Researcher: The target is a bacterial DUF4351 domain-containing protein, or possibly one domain of it. The site is a helical surface with hydrophobic side chains bordered by charged ones, and the binder is an antibody Fv.

Target sequence: MRYVTSVERIGYARGHQEGLAEGWRVEAVALVRKLLQRRVGMLPPVLDQRLEALSVDEFEALSEALLDFSALGDLEQWLAQP

Starting design: VH: QVQLQESGPGLVKPSETLSLTCTVSGGSISGVLQFWGWIRQPPGKGLEWIGSILYTGDTFYNPSLKSRVTISVDTSKNQFSLKMNSMTAADTAVYYCARALFPKVEEVGEYVGILFDYWGQGTLVTVSS VL: QSALTQPPSVSGAPGQRVAISCTGSSANIGAGYYVHWYQQLPRTAPKLLIYGGIYRPSGVPDRFSGSQSGTSASLVITGLQPEDEADYFCQSFDSSTNQYVFGTGTKVTVL

Co-folded model of the target and the binder:
Amino acid sequence: MRYVTSVERIGYARGHQEGLAEGWRVEAVALVRKLLQRRVGMLPPVLDQRLEALSVDEFEALSEALLDFSALGDLEQWLAQP
Amino acid sequence: QVQLQESGPGLVKPSETLSLTCTVSGGSISGVLQFWGWIRQPPGKGLEWIGSILYTGDTFYNPSLKSRVTISVDTSKNQFSLKMNSMTAADTAVYYCARALFPKVEEVGEYVGILFDYWGQGTLVTVSS
Amino acid sequence: QSALTQPPSVSGAPGQRVAISCTGSSANIGAGYYVHWYQQLPRTAPKLLIYGGIYRPSGVPDRFSGSQSGTSASLVITGLQPEDEADYFCQSFDSSTNQYVFGTGTKVTVL
């Protein structure tokens, strides 16, 4: 789901992006981790740490794909794709 | 346009269970990164998030209320519901249902955190003998 | 006690500028969580006013602006209008209590 914003805020967006860029990642990773843990159980530290490095595109794809996961192997297979 | 409407009794006796339903119209309740939430406001006071639910049944609760709250979803009716046990006078409030969204700002390609963009009208629930 | 503190009230004459602070901590705003703002007109549901600290949804006048830095956020209303008389709430996420939190609220009075 996307939320469109006006062009007039580009100057604020650049300043905001530089100062708060990690805000989206912290919240996004926490969300994905919680949904994953309910489906595949506790994540091994290496996979949990891998979530900290998700790109925007990976977050979007994973947030949809994880809804169909039922075991840790599903996450491992998903992360192994190019 | 998505619209939300609360329904349920406006009067609940002390120690009993509150049961509210939110009907979503103008859009589907089923969506990735769209959560359906309950928020309450005691008269003349501020807002308190109760919890949210994804259409899959995954729930997220305010930890201070979790022990007595159950949120559920019925995708076939495009509805979600709140049950809150052991009501007291302190639970008297306007109860809102709302859409909780994790939106992306396209111009910068980043998400900006979960917010509540559509709200129901609210329903006053009074806890009294 | 709310994790996000706002002044209980602010006031201004029509046409003036008012600012509303939202003071948080390292567990919420200071951890990088975005602040959103809501306007609540009398006897109505809250309405999203500012999101992601600085963005206005379609239909919100440009006299409303937001900013966010460190552990605080601010909502500014310029050219204050009588219809701006309302309660205003900030909202973020608090990692220490693991919940979405609303600020204590600010009543704006137009003199």

Modeller: All the structures and binding effects here are predicted by computation, not measured in a laboratory. HC and LC mark the antibody's heavy and light chains, each numbered sequentially rather than by an antibody scheme.

Researcher: What happens with HC F60L/LC G52L?

Modeller: It is predicted to bind far worse than the starting design. HC F60, in CDR-H2, lies against target L31, K34 and L35, while LC G52 only grazes target H16. Leucine stays hydrophobic but lacks the ring's broad face, which may matter on this patch. The candidate has no reliable placement on the target, so its new contacts are unknown.

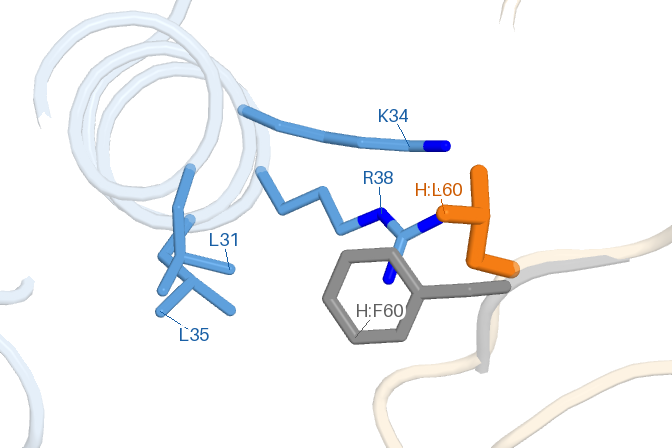
HC F60L is overlaid on the starting pose near target L31, K34 and L35, with the old side chain gray, the new one orange and target residues blue. The close-ups each come from a single predicted structure, whose polar contacts are dashed; the text goes by what most predictions agree on, which may be fewer bonds.

Researcher: And HC F60D/LC Y55T?

Modeller: Predicted binding is greatly reduced, with no dependable pose. Aspartate would put a charge beside two target leucines, probably at a high desolvation cost. Threonine also removes the LC Y55 ring that rests on target T5 and A13, so either mutation could contribute.

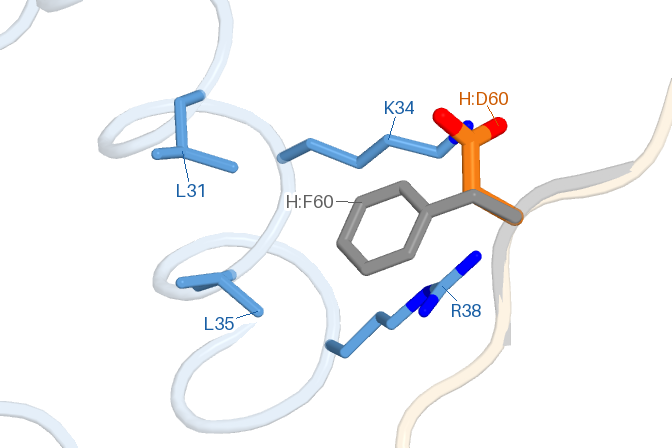
HC F60D is overlaid on the starting pose beside target L31, K34, L35 and R38.

Researcher: What about HC L54M/LC G32E?

Modeller: That is a large predicted loss, and the docking becomes uncertain. HC L54 only brushes target L35 and L67, but LC G32 makes a backbone-to-backbone hydrogen bond with target G23. Two glycines can approach very closely, perhaps leaving no room for glutamate.

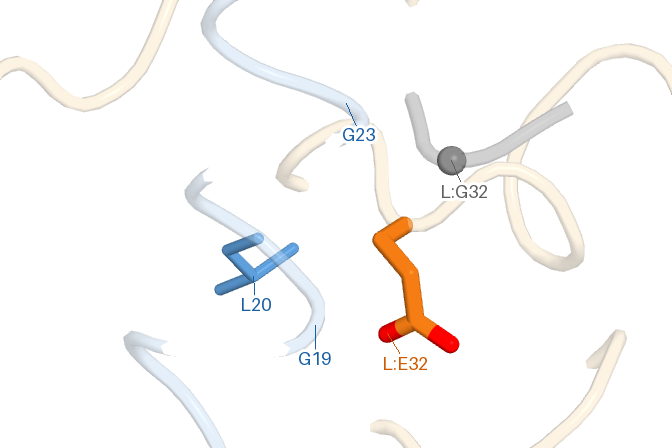
LC G32E is shown with target G19, L20 and G23.

Researcher: How does HC F60V/HC D117E fare?

Modeller: It is a far poorer predicted binder and cannot be placed reliably. HC D117 has just a marginal contact with target Y3, whereas valine at HC 60 seems too short to cover target L31 and L35. Leucine, aspartate and valine together suggest a preference for the ring, though each comes with another mutation.

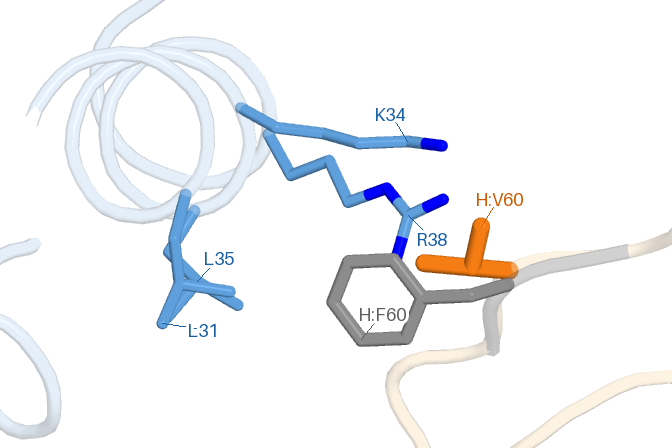
HC F60V is superimposed on the starting pose near target L31, K34 and L35.

Researcher: What does HC E110R/HC Y111R do?

Modeller: It is predicted to destabilize the complex severely, leaving no trustworthy pose. HC Y111, in CDR-H3, nestles among target W24, V56, F59 and E60 and hydrogen-bonds to that glutamate. Arginine could in principle pair with an acid, but probably cannot replace the aromatic packing. HC E110 only skims target Q17 and W24.

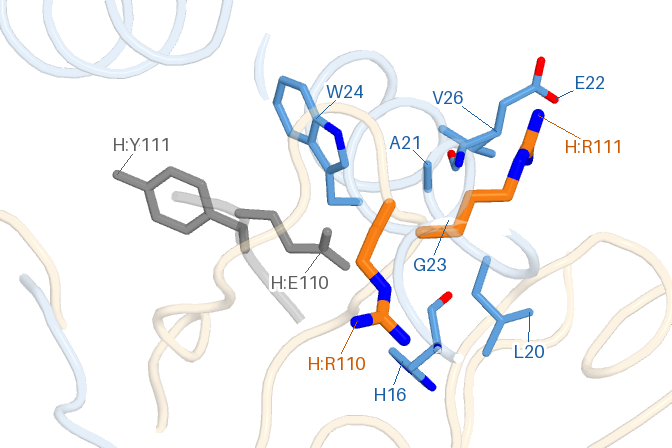
HC E110R/HC Y111R is overlaid on the starting pose near target L20, A21 and W24.

Researcher: And HC E107D/HC D117L?

Modeller: Predicted binding falls sharply, and no clear pose emerges. HC E107 hardly reaches target T5, and HC D117 hardly reaches target Y3, so the contacts do not explain this result.

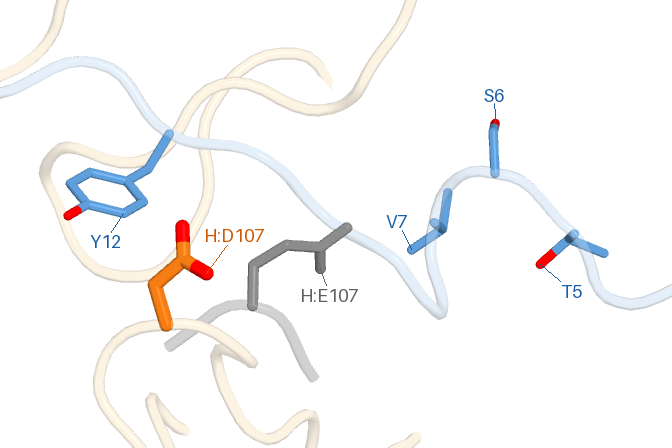
HC E107D appears beside target T5, S6, V7 and Y12.

Researcher: What comes of HC F102Y/LC Y34Q/LC Y55R?

Modeller: This candidate is predicted to bind much worse, with its placement unresolved. HC F102 sits among target E27, A28, L31 and F59, where an added hydroxyl may be hard to bury. LC Y34 covers target H16, L20, G23 and W24, and LC Y55 meets target T5 and A13. Both rings give way to flexible polar side chains, so the cause cannot be singled out.

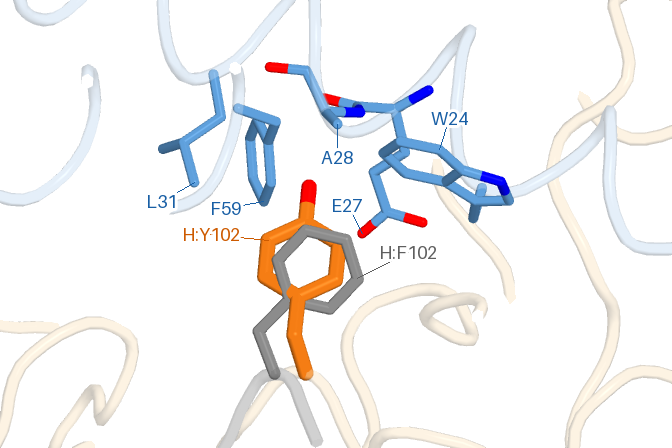
HC F102Y is shown among target W24, E27, A28, L31 and F59.

Researcher: How about HC L101F/HC F102A?

Modeller: The predicted loss is large, and there is no credible pose. HC L101 touches target M1 and Y3, where phenylalanine adds bulk. Alanine at HC 102 would probably leave a gap by target L31 and F59. Taken with the tyrosine candidate, this hints that the pocket suits a large, fully nonpolar side chain.

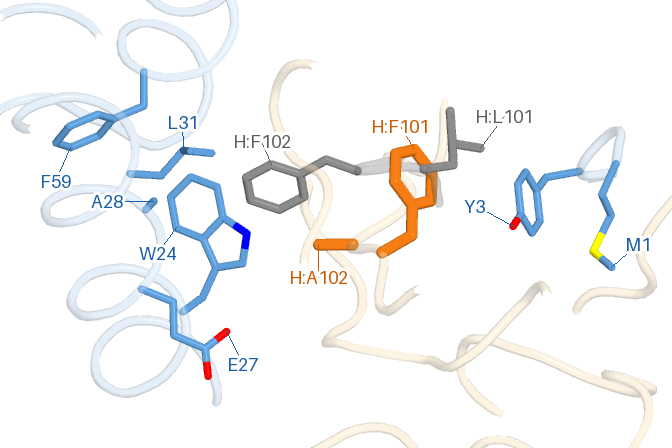
HC L101F/HC F102A is drawn with target M1, Y3, L31 and F59.

Researcher: What is the result for HC P103W/HC E107L?

Modeller: Predicted binding is much reduced, with the new contacts undetermined. HC P103 leans on target Y3, and HC E107 lies at the fringe near target T5. Replacing a rigid proline and a charged residue with bulky hydrophobic ones may reshape CDR-H3.

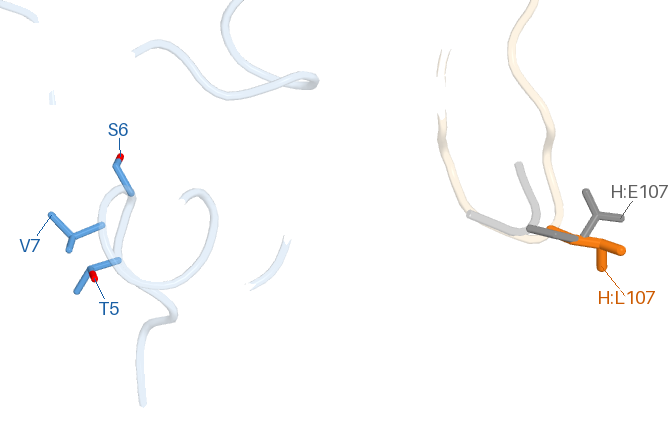
HC E107L is shown near target T5, S6 and V7.

Researcher: And HC Y55G/HC Y111Q/LC G32V?

Modeller: It is a much poorer predicted binder, without a settled pose. Glycine removes the HC Y55 ring from target L67. Glutamine at HC 111 can still form hydrogen bonds but offers no ring to target W24 and F59. Valine at LC 32 may crowd target G23, as glutamate might. Any of these could contribute.

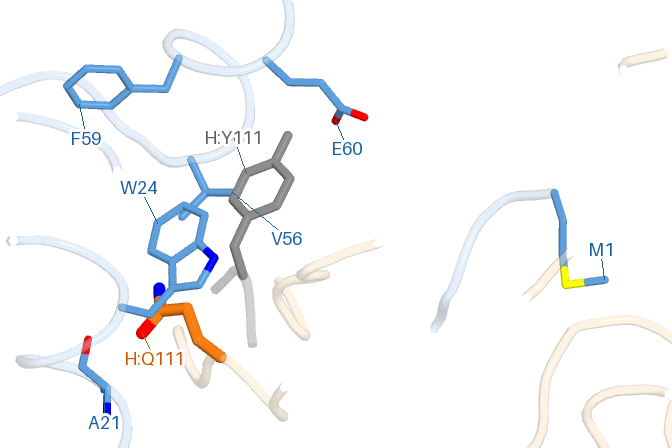
HC Y111Q appears with target W24, V56, F59 and E60.

Researcher: What happens with LC Y33H/LC Y34E?

Modeller: It is predicted to bind better than the starting design and becomes the current lead. In CDR-L1, LC H33 keeps the tyrosine's contact with target V26 but loses target E27. LC E34 still lies against target L20, G23 and W24, gives up target H16, and hydrogen-bonds to the target backbone at W24 instead of L20.

Elsewhere, HC F102 gains target W24 and LC F93 gains target E27, while HC L101 loses target M1 and LC Y55 loses target A13. The new contacts may outweigh the repulsion between LC E34 and nearby target E27, though neither mutation can take sole credit.

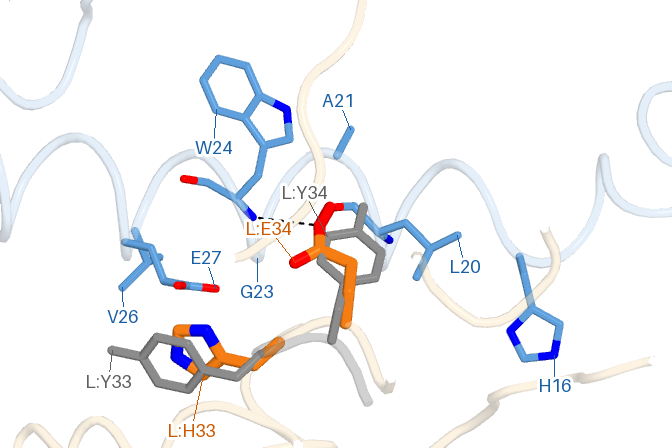
LC Y33H/LC Y34E is shown with target L20, G23, W24, V26 and E27.

Researcher: On that lead, what does HC T56S/HC L101D do?

Modeller: It is predicted to destabilize the complex greatly, leaving the pose in doubt. In the current lead, HC T56 touches target L67 and HC L101 touches target Y3. Serine drops a methyl group and aspartate puts a charge in place of a hydrophobic side chain, so both plausibly erode nonpolar packing.

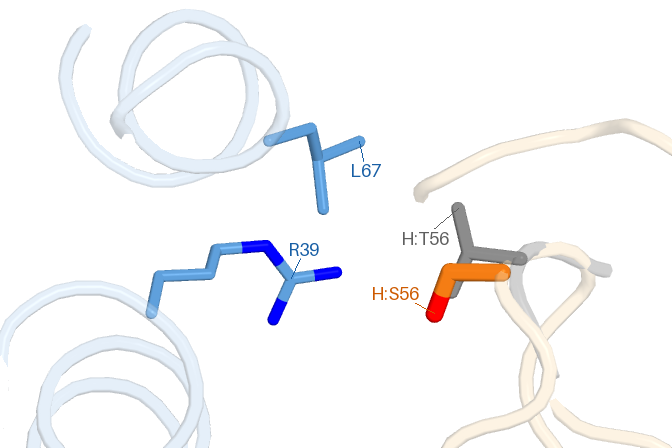
HC T56S is overlaid on the lead's pose beside target R39 and L67.

Researcher: And HC E106R/LC P57T?

Modeller: Predicted binding is reduced, so the current lead stays. HC E106 forms a salt bridge with target R2, and LC P57 rests on target Y3. Neither replacement holds a steady contact, and the pose shifts. Reversing the charge opposite an arginine is a likely contributor.

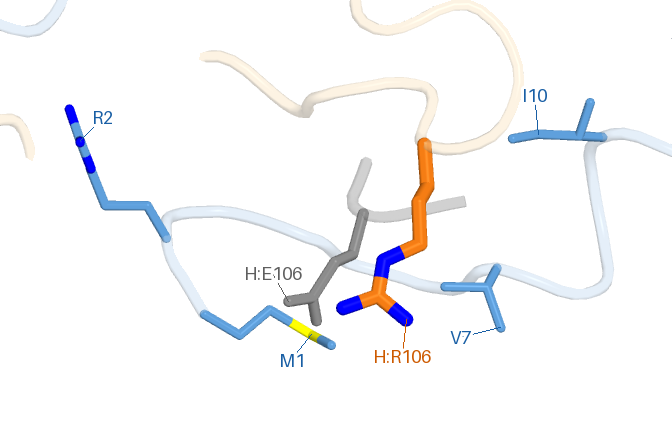
HC E106R is drawn with target M1, R2, V7 and I10.

Researcher: How does HC P103K/LC E34F compare?

Modeller: It gives a predicted gain and becomes the current lead, retaining LC H33. HC K103 loses the proline's contact with target Y3. LC F34 settles against target H16 and L20, giving up the hydrogen bond to target W24 but removing the negative charge near target E27. That relief may help, although the mutations come together and the pose shifts.

The backbone hydrogen bond to target R38 also passes from HC T59 to HC G57, HC F102 loses target W24, and HC K66 comes close to the like-charged target K34.

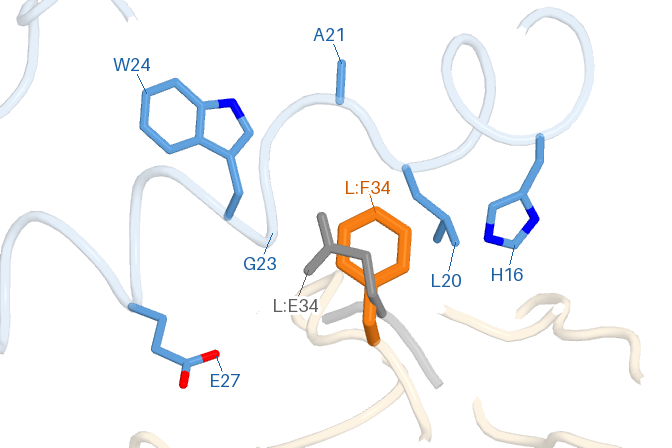
LC E34F appears beside target H16, L20, W24 and E27.

Researcher: What about HC T56W/HC D58W?

Modeller: It is predicted to bind far worse than the current lead and has no reliable docking. HC D58 lies against target L35 and R38 and forms salt bridges with target R38 and R39. Tryptophan cannot supply that charge, and a second large ring at HC 56 may crowd target L67.

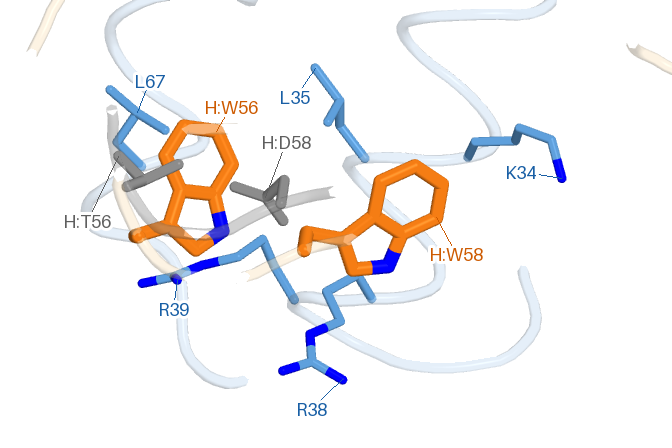
HC T56W/HC D58W is shown with target L35, R38, R39 and L67.

Researcher: And HC I29M/LC G53S/LC N98E?

Modeller: Predicted binding is improved, making this the current lead. LC N98, in CDR-L3, only grazes target A30, whereas LC E98 forms a salt bridge with target K34. HC 29 has no steady contact before or after, and LC S53 loses the glycine's faint touch on target H16.

HC K66 is also no longer close to target K34, while target R38 loses its hydrogen bond with HC G57 and its packing with HC D58, though that salt bridge remains. Better charge pairing around target K34 is a plausible explanation, but no candidate isolates it.

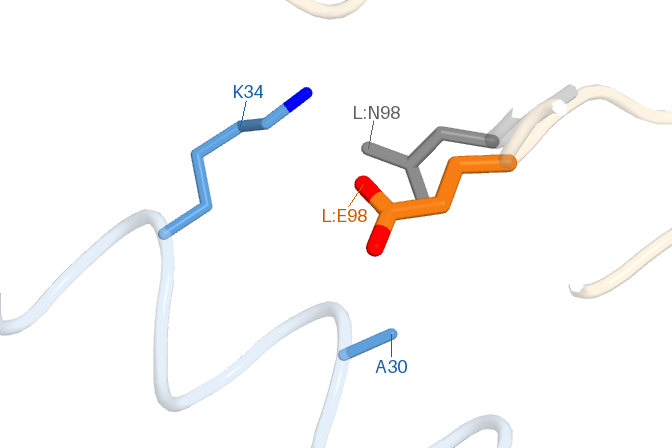
LC N98E is drawn with target A30 and K34.

Researcher: Which design is best overall?

Modeller: That last candidate, a far better predicted binder than the starting design. It carries HC I29M/HC P103K and LC Y33H/LC Y34F/LC G53S/LC N98E.

Final design: VH: QVQLQESGPGLVKPSETLSLTCTVSGGSMSGVLQFWGWIRQPPGKGLEWIGSILYTGDTFYNPSLKSRVTISVDTSKNQFSLKMNSMTAADTAVYYCARALFKKVEEVGEYVGILFDYWGQGTLVTVSS VL: QSALTQPPSVSGAPGQRVAISCTGSSANIGAGHFVHWYQQLPRTAPKLLIYGSIYRPSGVPDRFSGSQSGTSASLVITGLQPEDEADYFCQSFDSSTEQYVFGTGTKVTVL

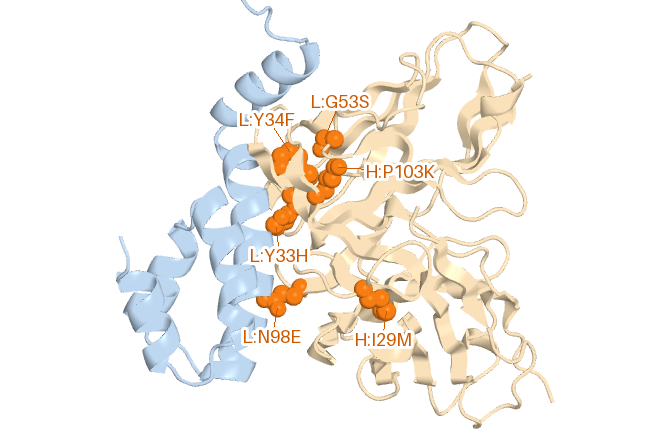
The whole final complex has the target in pale blue and the binder in pale orange, with side chains that differ from the start as orange spheres.

Researcher: What does this target want from a binder?

Modeller: The predictions favor aromatic rings on its hydrophobic helix faces: HC F60 on target L31 and L35, HC F102 on target L31 and F59, HC Y111 on target W24 and F59, and HC Y55 on target L67. Around these they favor complementary charges, with HC D58 facing target R38 and R39, LC E98 facing target K34, and HC K104 facing target E60. Target E27 takes hydrogen bonds from LC Y100 and the HC I114 backbone.

There is room for change at LC 33, where histidine ends up hydrogen-bonded to the target G23 backbone, and at LC 34, which is not among the final design's main contacts. Since every candidate combines mutations, these preferences are inferences. With that limit, the predictions argue against shrinking the central rings or making them more polar, adding bulk at LC G32, and removing acids that face the target's arginines.